Mutations in a nanobody directed at a DUF3194 protein

The nanobody covers an exposed β-strand and an adjoining helix of its target, a DUF3194 domain-containing protein from unclassified Candidatus Bathyarchaeota. Nothing here is measured: the structures and all effects on binding come from computer prediction.

Target sequence: MGRPSVPVSSMTYEAIEELCERAEEAARRYILARVPRRSITDLTITVDAEETEDGDLNVNVDVEVKLSPTMRNFDVEGLVNEAVEASFKAVEDYLGKT

Starting nanobody: QVQLVESGGGLVQPGGSLRLSCAASGSIANARRVGWYRQAPGEQRESVASMANERILMYADSVKGRFTISRDNAKNTVALQMNSLKPEDTAVYYCHAILRRGDDDEDYWGQGTQVTVSS

Numbering runs sequentially along each chain, without an antibody numbering scheme. The nanobody's CDR2 pairs backbone to backbone with target L57, V59 and V61, while CDR1 and framework residues face the helix around target E85, F88 and E92. All mutations are in the nanobody, and each variant is built on and compared with the current lead, initially the starting design.

The first variant, I56->L, alters a CDR2 side chain resting against target V8, L57 and L95. It is likely to be strongly detrimental to binding. No reliable complex emerges. Since leucine is an isomer of isoleucine, this hydrophobic site may be sensitive to where the side chain branches.

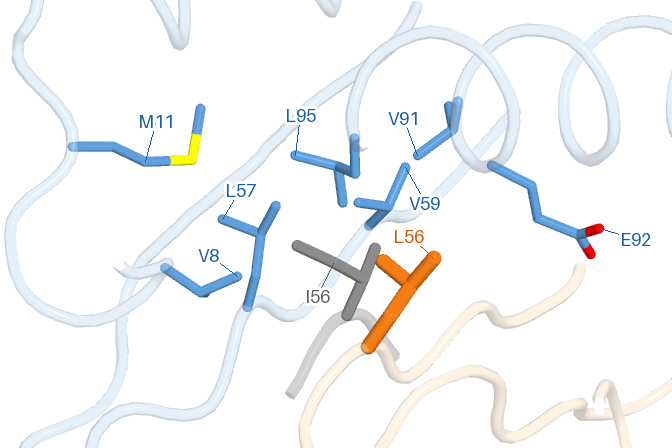
I56->L near target V8, L57 and L95, with the old side chain gray, the new one orange and target residues blue. Dashes in these pictures mark polar contacts in a single prediction; the description keeps to bonds found in a majority of the models.

R33->N replaces a CDR1 arginine that forms salt bridges with target E85 and E92. Predicted binding moves downward. Asparagine touches and hydrogen-bonds to E92, but the salt bridges disappear, as do nanobody R32's salt bridge and the hydrogen bonds from nanobody Q44 and S47 to the target. A short, neutral side chain probably cannot span the helix's glutamates.

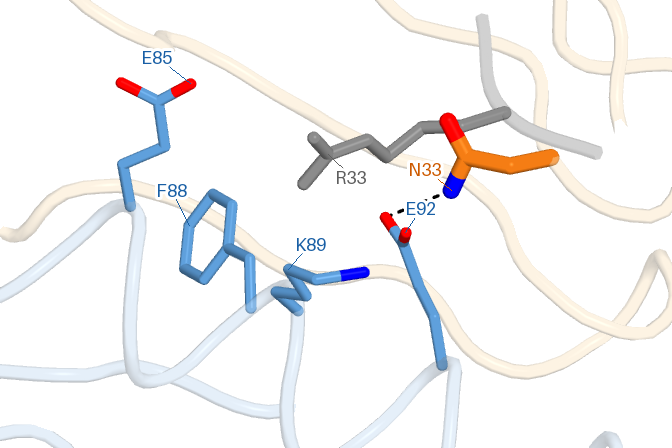
R33->N with target E85, F88, K89 and E92.

L57->K + Y59->F + I98->R changes CDR2 and CDR3 together. Nanobody L57 lies against target D56, both L57 and Y59 pair with the target strand through their backbones, and I98 has no stable contact. The variant performs far better in the prediction and becomes the current lead. Strand pairing persists, K57 adds a salt bridge to target D56, and F59 rests on target N58. R98 forms a salt bridge with target E92, despite lying near target K89, and nanobody D105 now also sits near E92. Better charge complementarity is a plausible cause, although this variant cannot apportion the credit.

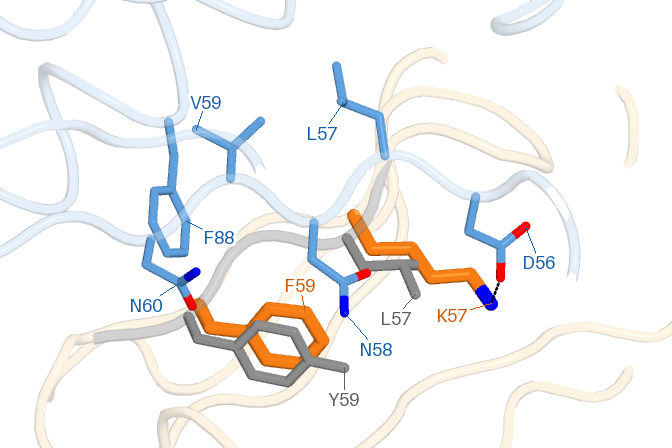
L57->K and Y59->F with target D56, L57, N58 and V59.

A31->G + N53->E alters a CDR1 alanine with no lasting target contact and a CDR2 asparagine that grazes target L95. The pair is likely neutral for binding and is not kept. The new residues are just as peripheral, and losing nanobody R33's packing against target E92 has no evident cost.

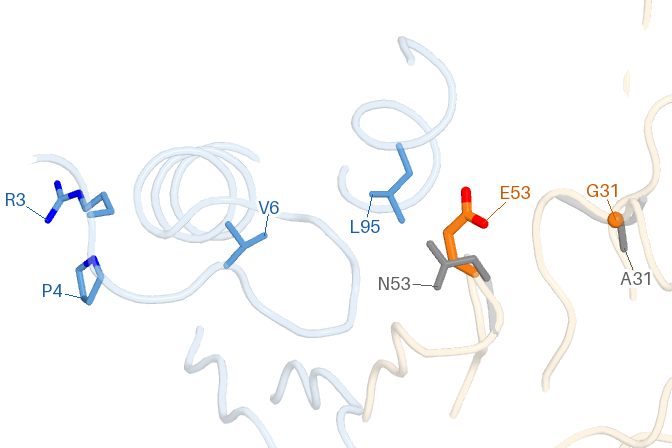
N53->E and A31->G with target R3, P4, V6 and L95.

In R33->K + M58->F, the arginine being replaced bridges target E85 and E92, and the CDR2 methionine sits against target F88 and V91. Predicted binding falls sharply, and the model finds no dependable pose. Lysine keeps the charge but lacks arginine's broad hydrogen-bonding group, while a rigid ring may not fit where methionine does. Either could be responsible.

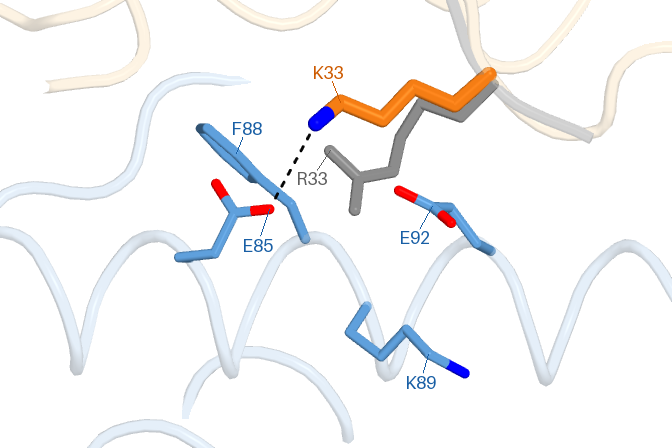
R33->K with target E85, F88, K89 and E92.

N30->Y enlarges a CDR1 residue that has no consistent contact with the target. Its predicted performance is on par with the current lead, which is retained. Tyrosine finds no stable partner either, suggesting that this position lies outside the interface.

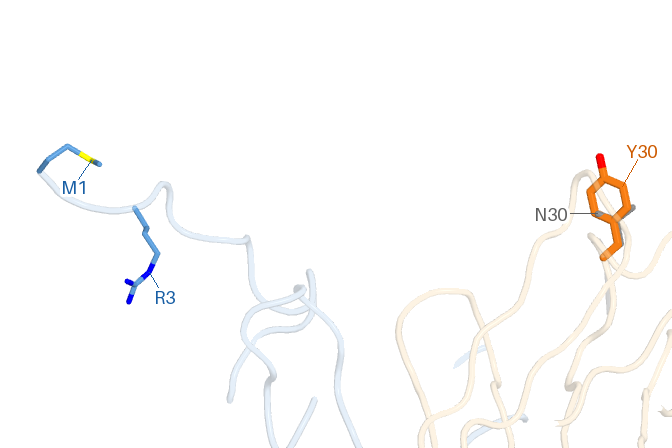
N30->Y with target M1 and R3.

F59->Y + R98->L restores a hydroxyl to the ring lying on target N58 and removes the arginine paired with target E92. The combination is likely detrimental to binding. Y59 keeps the same contacts as phenylalanine, whereas L98 only brushes E92. The lost salt bridge is the more apparent explanation, though it is not tested alone.

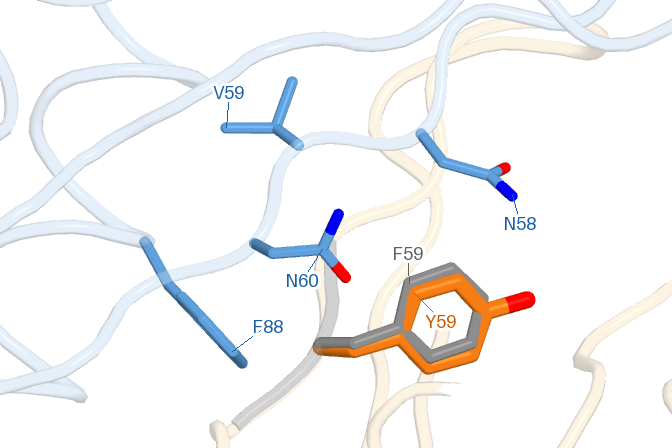
F59->Y with target N58, V59, N60 and F88.

R32->K + E54->D preserves charge at both positions. CDR1's R32 forms salt bridges with target E92 and D93, and CDR2's E54 has only marginal contact with target D56. Predicted binding moves upward, and both mutations enter the current lead. K32 keeps the E92 interactions but not the one with D93, and D54 remains marginal, so the contacts do not explain the gain.

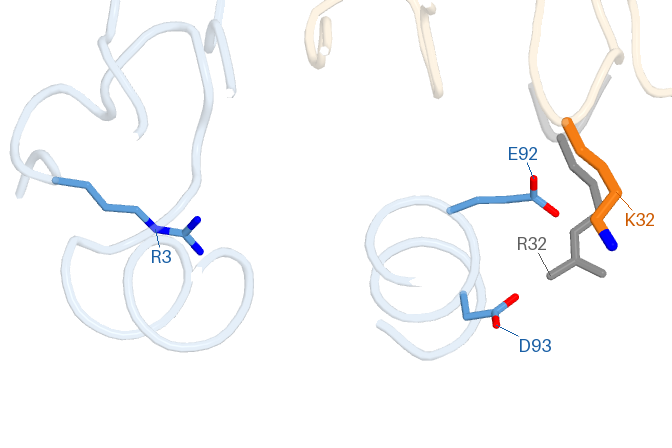
R32->K with target R3, E92 and D93.

F59->I substitutes a branched aliphatic side chain for the ring that covers target N58 within the paired strand. It performs far worse than the current lead in the prediction. The N58 packing is lost, and although a hydrogen bond to target N60 appears, neither I59 nor nanobody D61 pairs with target V61 any longer. Nanobody S50 also leaves target F88. The ring may help hold this end of the strand in place.

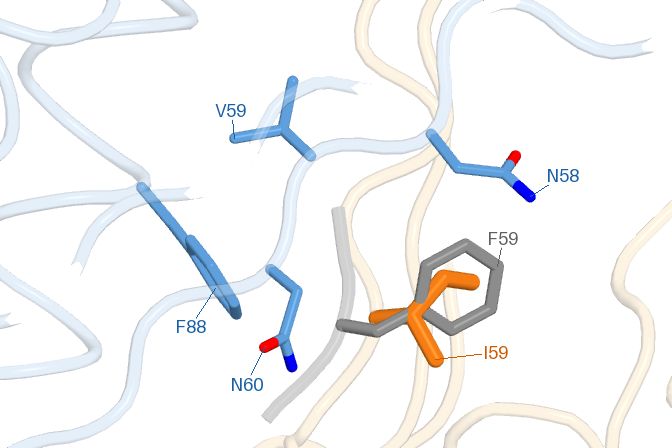
F59->I with target N58, V59, N60 and F88.

K57->L returns the lysine that touches and forms a salt bridge with target D56 to the original leucine. This is likely to be highly detrimental to binding, and no credible pose is obtained. Because the mutation stands alone, it shows that the current lead depends on lysine here, presumably for its charge.

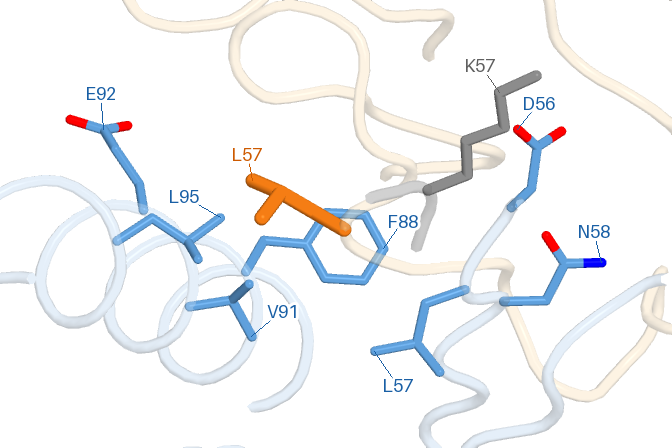
K57->L, superposed on the earlier design's pose, with target D56, L57 and N58.

K57->G removes the side chain beside target D56 altogether. Predicted binding drops steeply. The backbone still pairs with target L57 and V59, but the packing and salt bridge with D56 are gone. Strand pairing alone appears insufficient, and glycine's flexibility may add to the cost.

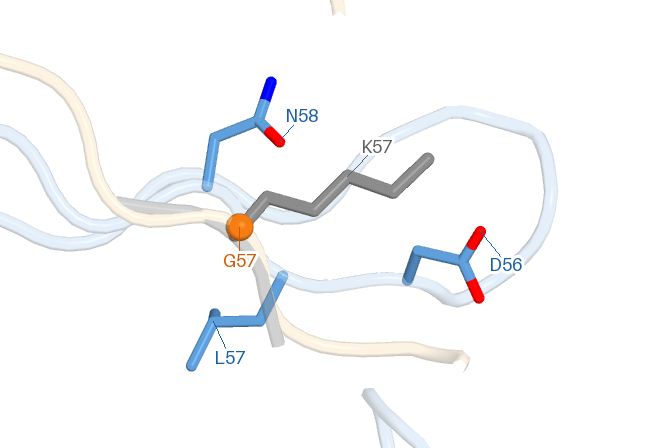
K57->G with target D56, L57 and N58.

F59->T puts a small polar residue in place of the ring on target N58. The variant is predicted to perform worse than the current lead. Backbone pairing survives, and both T59 and nanobody D61 hydrogen-bond to target N60. These bonds may soften the loss relative to isoleucine, but they apparently do not replace the ring's packing.

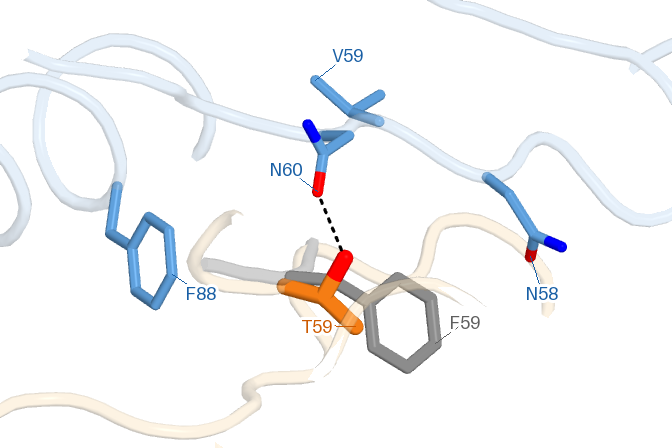
F59->T with target N58, V59, N60 and F88.

M58->I + R98->N changes the methionine against target F88 and V91 and the arginine bridging to target E92. The pair is likely to weaken binding. I58 keeps the hydrophobic contacts and adds target V59, while N98 no longer engages the target. Nanobody K32 switches from E92 to target D93, and nanobody D105 is no longer close to E92. Reduced charge pairing at E92 could account for the decline, but isoleucine may contribute.

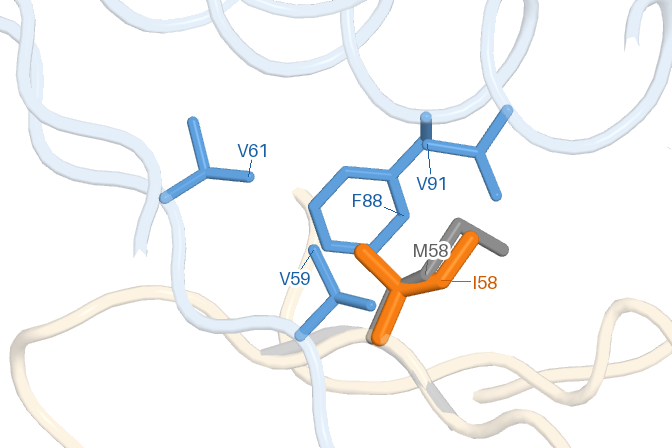
M58->I with target V59, V61, F88 and V91.

M58->L + F59->W alters neighboring residues that contact target F88 and V91, and target N58, respectively. Predicted binding shifts far downward. Both replacements keep those contacts and L58 adds target V59, but nanobody K57 stops packing against target D56. A branched leucine or bulky tryptophan might strain the strand, though the contacts explain little of so large a drop.

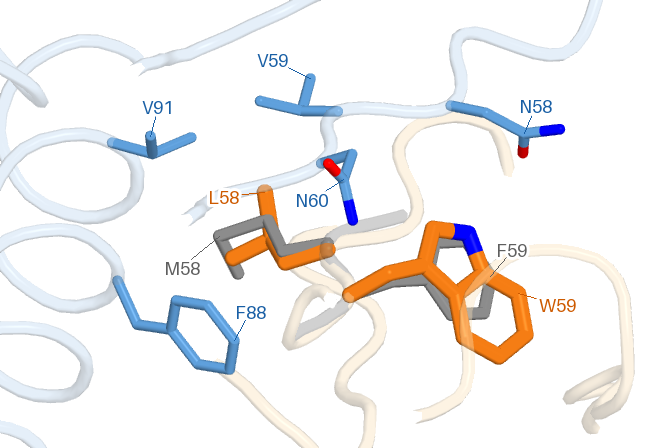
M58->L and F59->W with target N58, V59, F88 and V91.

A52->Y enlarges a CDR2 alanine that only just reaches target L95. The variant outperforms the current lead in the prediction and replaces it. Tyrosine lies against target V91, E92 and L95 and hydrogen-bonds to the backbone of target F88. Nanobody M58 also gains contact with target V59, V61 and S87. The ring seems to fill unused space along the helix, with its hydroxyl providing a polar anchor.

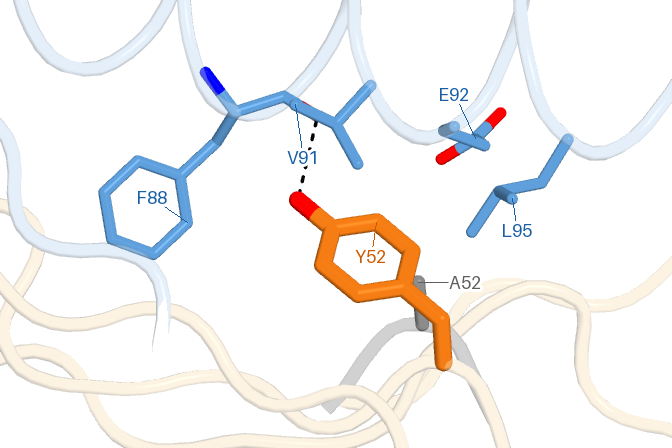
A52->Y with target F88, V91, E92 and L95.

K57->N + M58->Y replaces the lysine paired with target D56 and the methionine now nestled among target V59, V61, S87, F88 and V91. The combination is likely very damaging to binding, and it yields no trustworthy complex. Asparagine cannot form the salt bridge, and tyrosine may crowd the groove between strand and helix. Their effects cannot be separated.

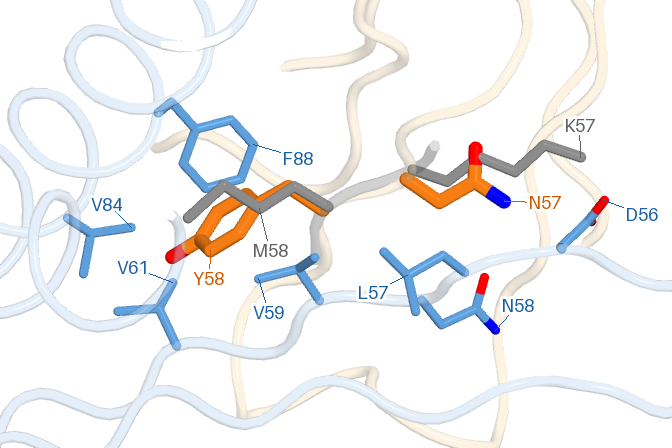
K57->N and M58->Y, superposed on the earlier design's pose, with target D56, V59, V61 and F88.

In D54->A + I56->Y + F59->I, the original residues respectively skim target D56, contact target M11 and L95, and cover target N58. Predicted binding declines sharply. A54 grazes target V8, Y56 extends its contacts to target V8, L19 and L57, and I59 again loses the N58 packing and the pairing with target V61. F59->I was already costly alone and may suffice to explain the result, leaving the other mutations' effects uncertain.

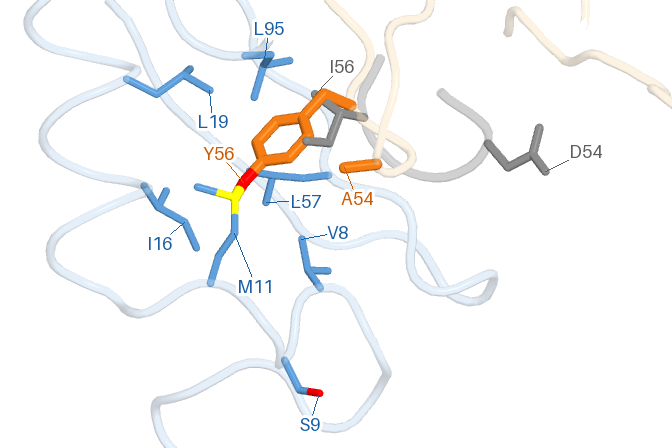
I56->Y and D54->A with target V8, M11, L19, L57 and L95.

F59->D exchanges the ring on target N58 for a short acidic side chain. Its predicted performance is far below the current lead's, with no well-defined pose. Aspartate offers little packing surface, is a poor strand former and may be repelled by this acidic face of the target.

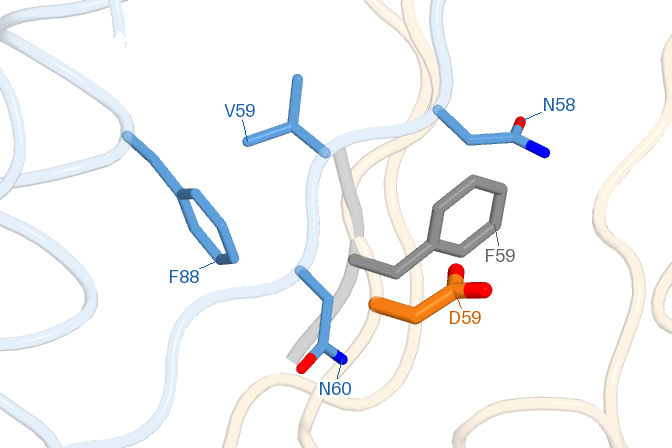
F59->D with target N58, V59, N60 and F88.

The best design overall is the A52->Y variant, which carries R32->K + A52->Y + E54->D + L57->K + Y59->F + I98->R. Its interface is modelled with confidence, and its predicted binding is far better than the starting design's.

Final nanobody: QVQLVESGGGLVQPGGSLRLSCAASGSIANAKRVGWYRQAPGEQRESVASMYNDRIKMFADSVKGRFTISRDNAKNTVALQMNSLKPEDTAVYYCHARLRRGDDDEDYWGQGTQVTVSS

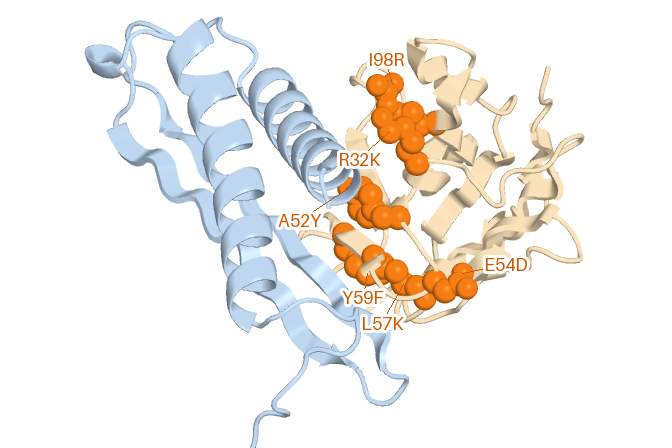
The final complex, with the target pale blue, the nanobody pale orange and side chains that differ from the start shown as orange spheres.

The predictions favor a nanobody that extends the target's sheet through CDR2 and meets its acidic residues with positive charge. Along the nanobody strand, they favor isoleucine at 56 against target M11 and L95, lysine at 57 beside target D56, and phenylalanine at 59 over target N58. Flexible methionine at 58 fits between the target's strand and helix, although its replacements were only tested alongside other mutations. Against the helix, they favor tyrosine at nanobody position 52, arginine at 33 to span target E85 and E92, and probably positive residues at 32 and 98 near E92. Framework Y37 and S47 contact target E85, and K64 pairs with target D48, but these were not varied. Nanobody positions 30, 31 and 53 tolerate the changes tried. The predictions argue against leucine at 56, losing the charge at 33 or 57, and small or aliphatic side chains at 59.